# Side-chain replacements in an antibody Fv against an ASCH domain protein

The target is an ASCH domain-containing protein from Nostocales, possibly one domain of a longer chain.

Target sequence: MKAISLWQPWASLIPLGMKQVETRHWSTRYKGDLLICSARRDNSSQETYFYEVVKPINPKLTYNDFPFGMAVAVVNLKNCLLMTNELISKQTSLEISLGLWEVGRYAWMFDNIRPIKPFEVIGRQGLFEVNFNG

Starting Fv: VH: QVQLVESGGGVVQPGRSLRLSCAASGFTYPGILNHWVRQAPGKGLEWVAIIVDVGNNTYYADSVKGRFTISRDNSKNTLHLQMNSLRAEDTAIYYCARWNIYLTISGSLKLDIVWGQGTTVTVSS VL: QSVLTQPPSVSEAPRQRVTISCSGSSSNIGIGAVNWYQQFPGKAPKLLIYYKDKRPSGVSDRFSGSKSGTSASLAISGLQSEDEAYYYCAAWDDNSLTYVFGGGTKLTVL

The predicted pose of the binder on its target:
């Protein structure tokens, strides 16, 4: 299965239903099942973002509960769209706050988000393959 | 030019109500973290309330819980503070503020805060 | 009583260094960001330091922030008369689910 890595807390916001679009400076023609993985990187900026942004949105969450270096969800990658002013204007305030939205970047549109029991994955840059059957 | 403009301040007697408004203009993105902060004459800053756009989650300082209600009208990009059962201690300049948090290309987080210039509320007999 | 404790005032001579302290708890300074604001009389506050030690664009490198345990500090070097203002620390408090300011510190440059 193809996979992509995100930093926490953004990786876990996908199976929590808060994040449905990933923002990147690069695109893909791939469509279909995509494994969402959390990177192992954990720094003070990530924890700060969690407590200043995520915690007020969902106060039941605690930063230390997020898994690092693990697969956390399977999504369907529906489309990879070029960001225009029109596309950006259609996004919810939440999606805007959870990504880097600039004209010329790409919006990776997810649907059919399926949380999974987390398992360890060695992440790589870009799209990579993981031996996982759903 | 990004701007926040407060209105609705005035002089009222204790026990009365006021409704403050904060109009946002010039923002490329809708804000998700919207705050009211007040400052009594000669005193420090006091955080009053936050509304989180998603789910209309609201949080209040203990000093205003049950009396004040923060709300947002996304169609007009306007933040409100309904202030009921006003007391002399509520006399202050009221600021609205918007936290804009974003990622840079390098993956760093930046915080940008826009403040209004404030509206004055005076509660006196 | 303020959740975050600051000295009410500090003073120091021009061109010297001053430090303003901010004491909090494990539910606020201990877990998250500490922000610092500068406020001149009659003006809205201005963000000076965010995420404990970061400066917004346009803020002089004479201003620096740090955090250790449940305490934070703002340092101002090369003091100028234009630095006379009130300085506030602030943090999110996870226990009460509120944003909290310190009581503020008046800086006087003698």
């Amino acid at each position: 299965m193809k996979a992509i890595s995100l930093w926490q807390p953004w990786a876990s916001l996908i199976p929590l239903g808060m994040k449905q679009v990933e923002t990147r400076h690069w695109s893909t023609r791939y469509k279909g099942d995509l494994l969402i993985c959390s990177a192992r990187r954990d720094n003070s900026s990530q924890e700060t973002y969690f407590y200043e942004v995520v915690k007020p949105i969902n106060p039941k969450l605690t930063y230390n509960d997020f898994p690092f270096g693990m697969a956390v969800a399977v999504v369907n990658l529906k489309n990879c769209l070029l960001m225009t002013n029109e596309l950006i204007s259609k996004q919810t305030s939440l999606e805007i706050s959870l990504g880097l939205w600039e004209v010329g970047r790409y919006a990776w549109m997810f649907d059919n988000i399926r949380p999974i029991k987390p398992f360890e994955v060695i992440g790589r840059q870009g799209l990579f393959e993981v031996n996982f059957n759903g | 030019q990004v701007q926040l403009v407060e209105s609705g301040g005035g002089v009222v007697q204790p026990g009365r109500s006021l409704r403050l408004s904060c109009a946002a203009s010039g923002f490329t993105y809708p804000g998700i973290l919207n705050h009211w902060v007040r400052q009594a004459p000669g005193k420090g800053l006091e955080w009053v309330a936050i509304i989180v756009d998603v789910g209309n989650n609201t949080y209040y300082a203990d000093s205003v819980k049950g009396r004040f209600t923060i709300s947002r009208d996304n169609s007009k990009n306007t933040l409100h503070l309904q202030m009921n059962s006003l007391r002399a201690e509520d006399t202050a300049i009221y600021y609205c503020a918007r936290w804009n948090i974003y990622l840079t290309i390098s993956g760093s987080l930046k915080l940008d805060i826009v403040w209004g210039q404030g509206t004055t509320v005076t509660v006196s007999s | 009583q303020s959740v975050l404790t600051q000295p009410p005032s500090v003073s120091e001579a021009p061109r010297q260094r001053v430090t303003i302290s901010c004491s909090g708890s494990s539910s606020n300074i201990g877990i998250g960001a500490v922000n610092w604001y500068q406020q001149f009389p009659g003006k809205a506050p201005k963000l000076l330091i965010y995420y404990k030690d970061k400066r917004p664009s346009g803020v002089s490198d004479r201003f620096s922030g740090s955090k250790s345990g449940t305490s934070a500090s703002l340092a101002i070097s090369g003091l100028q008369s234009e630095d006379e203002a009130y300085y506030y620390c602030a943090a999110w408090d996870d226990n009460s689910l509120t944003y909290v300011f310190g009581g503020g510190t008046k800086l006087t440059v003698l």

Binder residues carry H: for the heavy chain or L: for the light chain and are numbered sequentially along each. Unprefixed residues belong to the target.

The site centres on two largely helical stretches, Ser44 to Ile57 and Ser93 to Ser97. At the start, the light chain and CDR-H3 lie along the first, while CDR-H1 and CDR-H2 cover the second and reach Ile57.

All structures and outcomes here are model predictions, untested by experiment. Each round modifies the reference, meaning the best design so far, and is compared with it.

## Round 1: L:Ser96Arg

L:Ser96, in CDR-L3, has no stable contact with the target. With arginine here, the design scores above the starting Fv and becomes the reference.

The arginine finds no lasting partner either, although H:Trp99 now rests against Glu52. Any benefit is probably indirect, and the contacts do not reveal its cause.

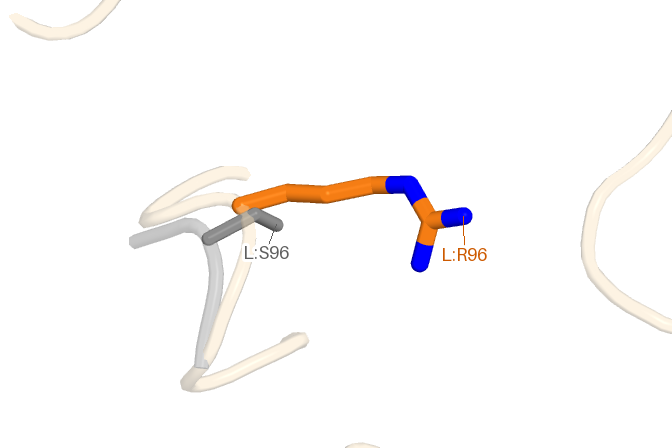
L:Ser96Arg, with no target residue near enough to draw; close-ups show the old side chain in gray, the new in orange and target residues in blue. Each close-up shows one of several predicted models, with close polar atoms joined by dashes; the text counts only contacts that most of the models share.

## Round 2: L:Tyr51Ala

L:Tyr51, in CDR-L2, lies against Glu47, Thr48, Glu52 and the target's own Tyr51. It hydrogen-bonds to Glu47 and, through its backbone, to Glu52. The alanine variant is far less likely to bind, by the model, and is dropped.

No reliable placement of the Fv emerges. A methyl group cannot cover the helix as a phenol ring does, which suggests that this tyrosine anchors the light chain.

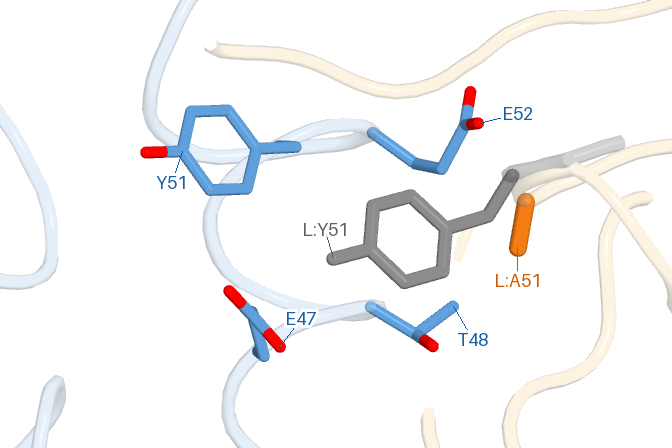
L:Tyr51Ala laid onto the earlier pose, beside Glu47, Thr48, Tyr51 and Glu52.

## Round 3: H:Val54Pro and L:Tyr51Ile

H:Val54, in CDR-H2, touches Leu94, while L:Tyr51 spans the helix from Glu47 to Glu52. The pair scores below the reference and is not kept.

Proline still meets Leu94, and neighbouring heavy-chain residues gain contacts with Pro56. Isoleucine, however, reaches only Thr48 and makes neither hydrogen bond. Losing the ring is the likelier cause, though the proline may contribute.

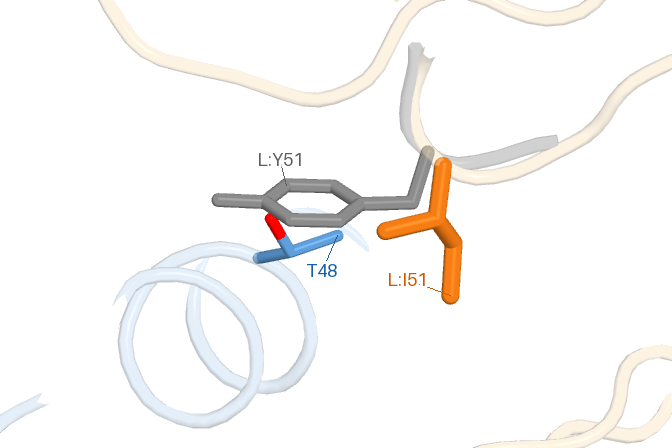
L:Tyr51Ile near Thr48, with the old binder laid onto the new pose.

## Round 4: H:Leu103Met

H:Leu103, in CDR-H3, only grazes Trp10, Gly99 and Leu100. Methionine scores about level with it, so leucine stays.

The new side chain settles against Gly99 and H:Ile32 picks up Ser93, but H:Trp99 leaves Glu52. One flexible hydrophobic residue seems to serve about as well as the other.

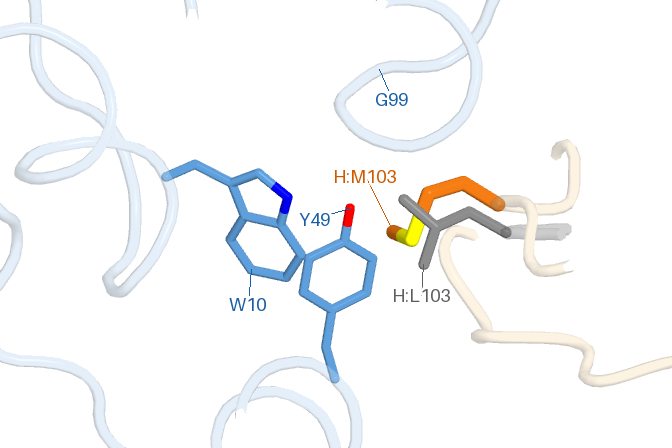
H:Leu103Met with Trp10, Tyr49 and Gly99.

## Round 5: L:Ile31Val

L:Ile31, in CDR-L1, rests on target Tyr51. Shortening it to valine is expected to help, and the replacement is carried forward.

Valine keeps that contact. In CDR-H3, H:Ile101 gains Glu52 and H:Leu103 gains Trp7 and Trp10, while H:Leu111 loses Glu52. The smaller side chain may let the Fv seat a little differently.

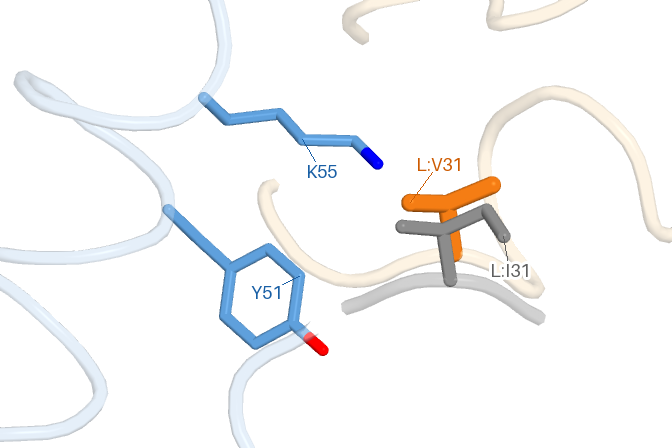
L:Ile31Val with Tyr51 and Lys55.

## Round 6: L:Gly32Leu

L:Gly32, the next residue in CDR-L1, just brushes target Tyr51. The leucine variant is far inferior by the score, and glycine remains.

Leucine does pack against Tyr51, but the heavy chain's contacts shift: H:Asp53 loses its hydrogen bond to Ser93, H:Leu103 leaves Trp7, and H:Ile105 trades Arg105 for Glu102. Added bulk may displace the Fv, or the loop may need glycine's backbone freedom.

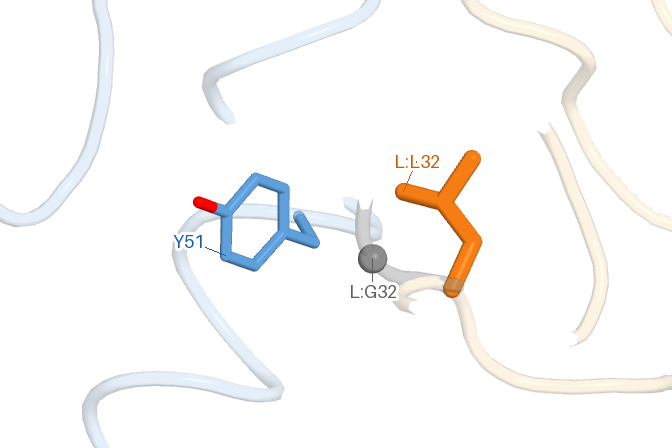
L:Gly32Leu beside Tyr51.

## Round 7: H:Asp53Pro and H:Ile105Asp

H:Asp53, in CDR-H2, touches and hydrogen-bonds to Ser93. H:Ile105, in CDR-H3, lies against Leu100 and Arg105. With both replaced, the Fv is more likely to bind, by the model, and becomes the reference.

Proline fits against Ile57, Ser93 and Leu94, and framework residue H:Asn74 now supplies a hydrogen bond to Ser93. The new aspartate forms a salt bridge with Arg105, and H:Leu103 gains Ser45 and Gln46 while losing Trp7. Both replacements make chemical sense, a nonpolar ring on a mostly hydrophobic patch and an acid beside a base, but their shares cannot be separated.

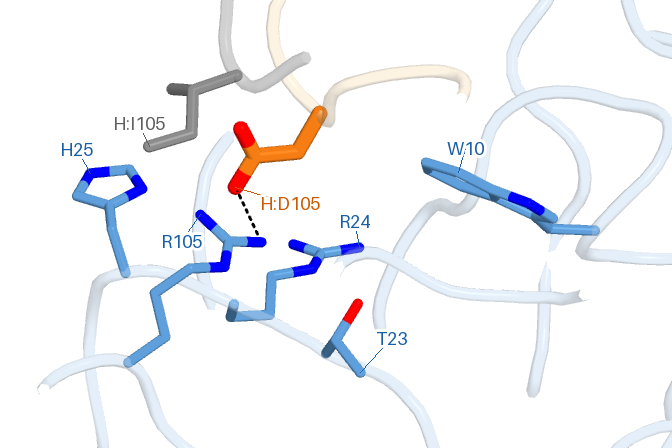
H:Ile105Asp with Trp10, Thr23, Arg24, His25 and Arg105, the old binder laid onto the new pose.

## Round 8: L:Gly32Leu

The same CDR-L1 replacement is made in the updated reference, where the glycine still only skims target Tyr51. It scores below the reference and is discarded.

Leucine reaches Tyr51 and Lys55, but L:Val31 and L:Ala33 both lose Tyr51, and L:Lys54 no longer packs against Ser44. The larger residue appears to make its contacts at its neighbours' expense.

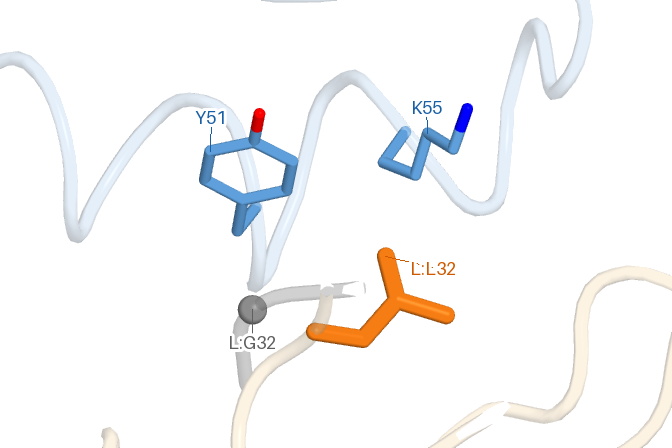
L:Gly32Leu with Tyr51 and Lys55.

## Round 9: H:Leu103Tyr and L:Asp94Trp

H:Leu103 now sits among Trp10, Ser45, Gln46 and Tyr49. L:Asp94, in CDR-L3, forms a salt bridge with Lys55. Together the replacements are expected to hurt greatly, and neither is kept.

Tyrosine touches Trp7 and Trp10 but gives up the Ser45 to Tyr49 stretch. Tryptophan lies on Lys55 and Pro56 with no charge to offer, and the salt bridge from H:Lys110 to Glu102 also disappears. Lost charge pairing, a poorly fitting ring, or both could be responsible.

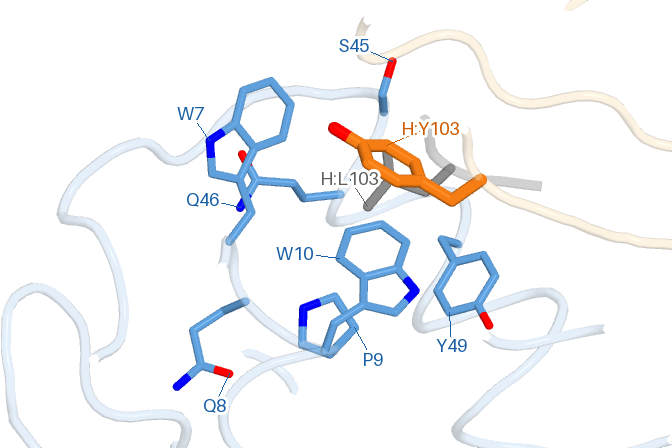
H:Leu103Tyr with Trp7, Gln8, Pro9, Trp10, Ser45, Gln46 and Tyr49.

## Round 10: H:Pro30Arg

H:Pro30, in CDR-H1, makes only glancing contact with Ser93 and Ile96. Arginine is inferior by the score, so proline stays.

The arginine hydrogen-bonds to the backbone of Trp101. However, H:Asn74 loses its bond to Ser93, H:Thr104 leaves Leu100 and H:Leu109 leaves Ser45. Proline may matter more for shaping the loop than for touching the target.

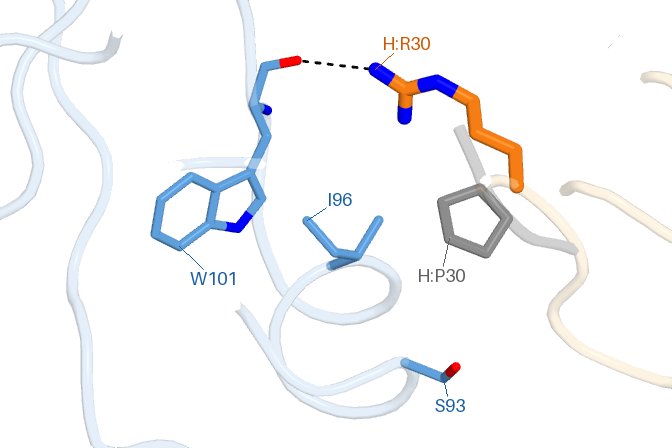
H:Pro30Arg with Ser93, Ile96 and Trp101.

## Round 11: L:Tyr51His and L:Lys54Leu

Both positions are in CDR-L2. L:Tyr51 holds its contacts from Glu47 to Glu52, while L:Lys54 lies on Ser44 and Thr48 and hydrogen-bonds to Ser44. This variant scores far below the reference and is set aside.

Histidine touches only Glu47 and Thr48, without the hydrogen bonds, and leucine hardly reaches Ser44 or Thr48. The result fits a need for tyrosine's full reach, though removing a polar partner for Ser44 may add to the cost.

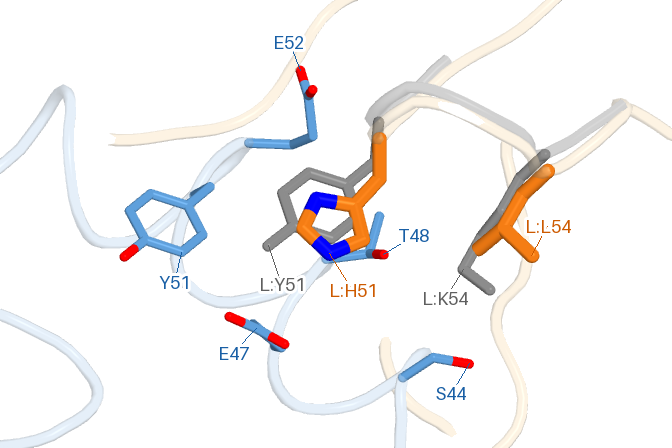
L:Tyr51His and L:Lys54Leu with Ser44, Glu47, Thr48, Tyr51 and Glu52.

## Round 12: L:Lys54Asn

Here L:Lys54, the partner of Ser44 and Thr48, changes alone. By the model, the asparagine variant is about as likely to bind, and the reference keeps lysine.

Asparagine hydrogen-bonds to Thr48 instead of Ser44. Nearby, L:Tyr50 gains Glu52 and L:Val31 loses target Tyr51. Positive charge seems dispensable here, at least when a polar side chain can bond to one of the hydroxyl-bearing residues.

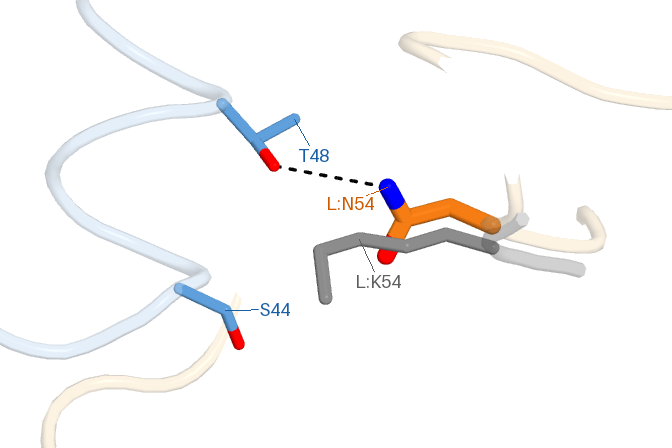
L:Lys54Asn with Ser44 and Thr48.

## Round 13: H:Tyr102Pro

H:Tyr102, in CDR-H3, lightly touches Tyr49, Ile96, Gly99 and Leu100. Proline is expected to hurt and is not adopted.

It makes no persistent target contact. H:Ile101 moves from Glu52 to Val53, H:Pro53 loses Ile57, and the bond from H:Asn74 to Ser93 goes. Proline may distort the loop, or the tyrosine may fill useful space despite its loose fit.

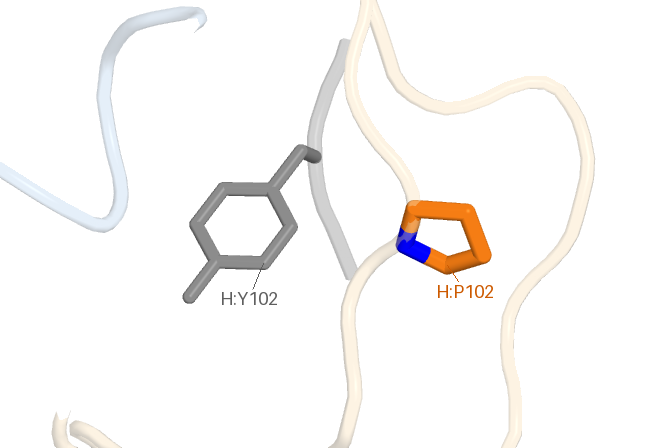
H:Tyr102Pro, the old binder laid onto the new pose, with no target residue near enough to draw.

## Round 14: H:Asp105Gly and L:Ala33Asp

H:Asp105 pairs with Arg105, and L:Ala33, in CDR-L1, rests on target Tyr51. The double variant is much less likely to bind, by the model, and the reference stands.

The model cannot settle on a trustworthy complex, so new contacts are unknown. Glycine cannot form the salt bridge, and aspartate would bring a charge against an aromatic ring on an already acidic helix. Either could be damaging.

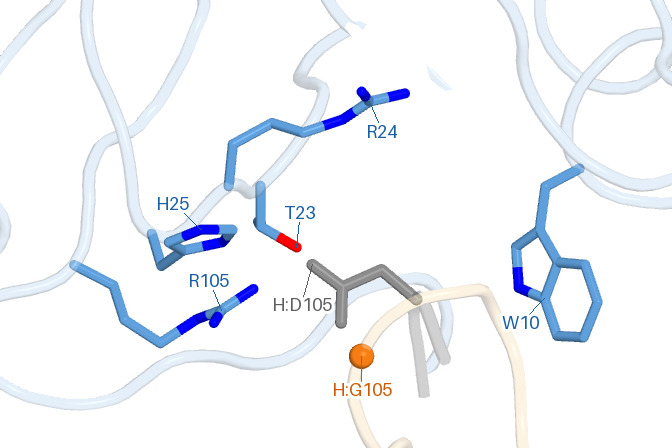
H:Asp105Gly with Trp10, Thr23, Arg24, His25 and Arg105.

## Round 15: L:Leu97Gln

L:Leu97, in CDR-L3, lies against Pro59. Glutamine leaves the score essentially unchanged, and leucine is retained.

Glutamine touches Pro59 too, and nothing shifts elsewhere. This contact apparently tolerates a polar side chain of similar size.

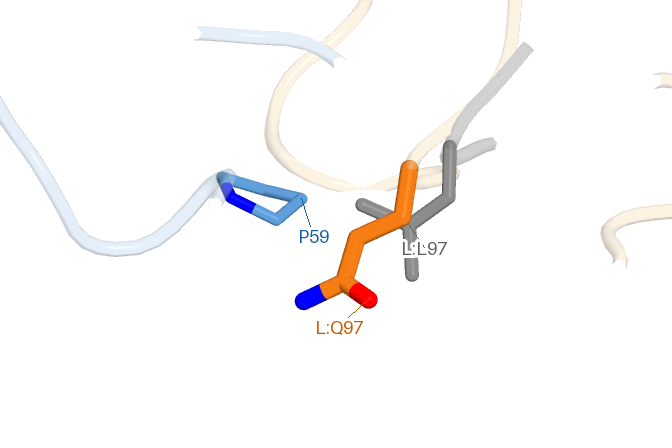
L:Leu97Gln beside Pro59.

## Round 16: H:Tyr29Phe and L:Asp94Ser

H:Tyr29, in CDR-H1, rests on Ile96 and hydrogen-bonds to the backbone of Trp101, while L:Asp94 pairs with Lys55. The combination scores below the reference and is not kept.

Neither new residue holds a steady contact. Phenylalanine lacks the hydroxyl that probably pins the ring in place, and serine lacks the charge that attracts Lys55. How the cost divides between them is unresolved.

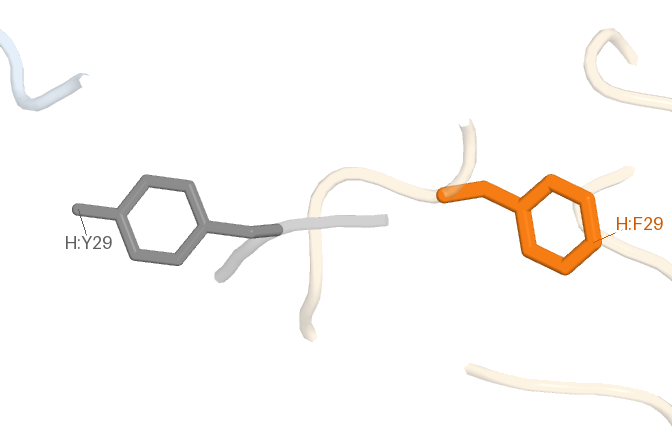
H:Tyr29Phe, the old binder laid onto the new pose, with no target residue near enough to draw.

## The final design and what the target favors

The best design is the one from round 7, carrying L:Ser96Arg, L:Ile31Val, H:Asp53Pro and H:Ile105Asp. It scores far above the start, and the model is confident in its interface.

Final Fv: VH: QVQLVESGGGVVQPGRSLRLSCAASGFTYPGILNHWVRQAPGKGLEWVAIIVPVGNNTYYADSVKGRFTISRDNSKNTLHLQMNSLRAEDTAIYYCARWNIYLTDSGSLKLDIVWGQGTTVTVSS VL: QSVLTQPPSVSEAPRQRVTISCSGSSSNIGVGAVNWYQQFPGKAPKLLIYYKDKRPSGVSDRFSGSKSGTSASLAISGLQSEDEAYYYCAAWDDNRLTYVFGGGTKLTVL

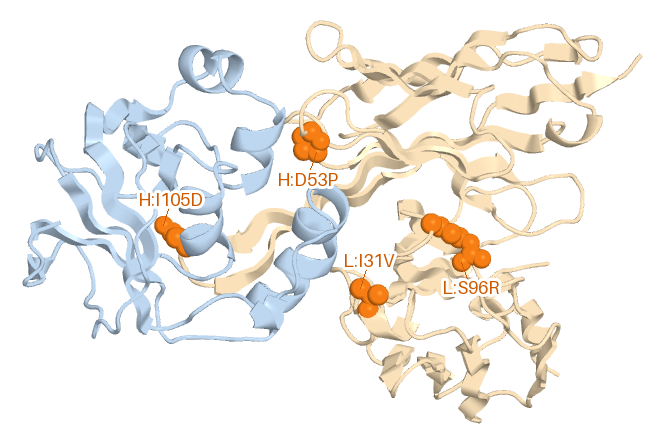
The final complex, target in pale blue and binder in pale orange, with side chains that differ from the start as orange spheres.

The predictions favor tyrosine at L:51, covering Glu47 to Glu52 with both packing and hydrogen bonds. Beside target Tyr51, they favor small CDR-L1 residues: L:Val31, L:Gly32 and L:Ala33. L:Arg96 is also preferred to serine, for reasons the contacts leave open.

The best-scoring design sets acids opposite the target's bases, H:Asp105 at Arg105 and L:Asp94 at Lys55, and pairs H:Lys110 with Glu102. It covers Ile57 and Leu94 with the compact nonpolar H:Pro53 and H:Val54, and reaches the Trp101 backbone with H:Tyr29. Support for these comes from combined replacements or modelled contacts, so their individual worth is less certain.

There appears to be latitude for leucine or methionine at H:103, lysine or asparagine at L:54, and leucine or glutamine at L:97. The predictions argue against shrinking L:Tyr51, adding bulk at L:Gly32, replacing H:Pro30 with arginine, placing proline at H:102 and, more tentatively, removing either salt-bridging aspartate.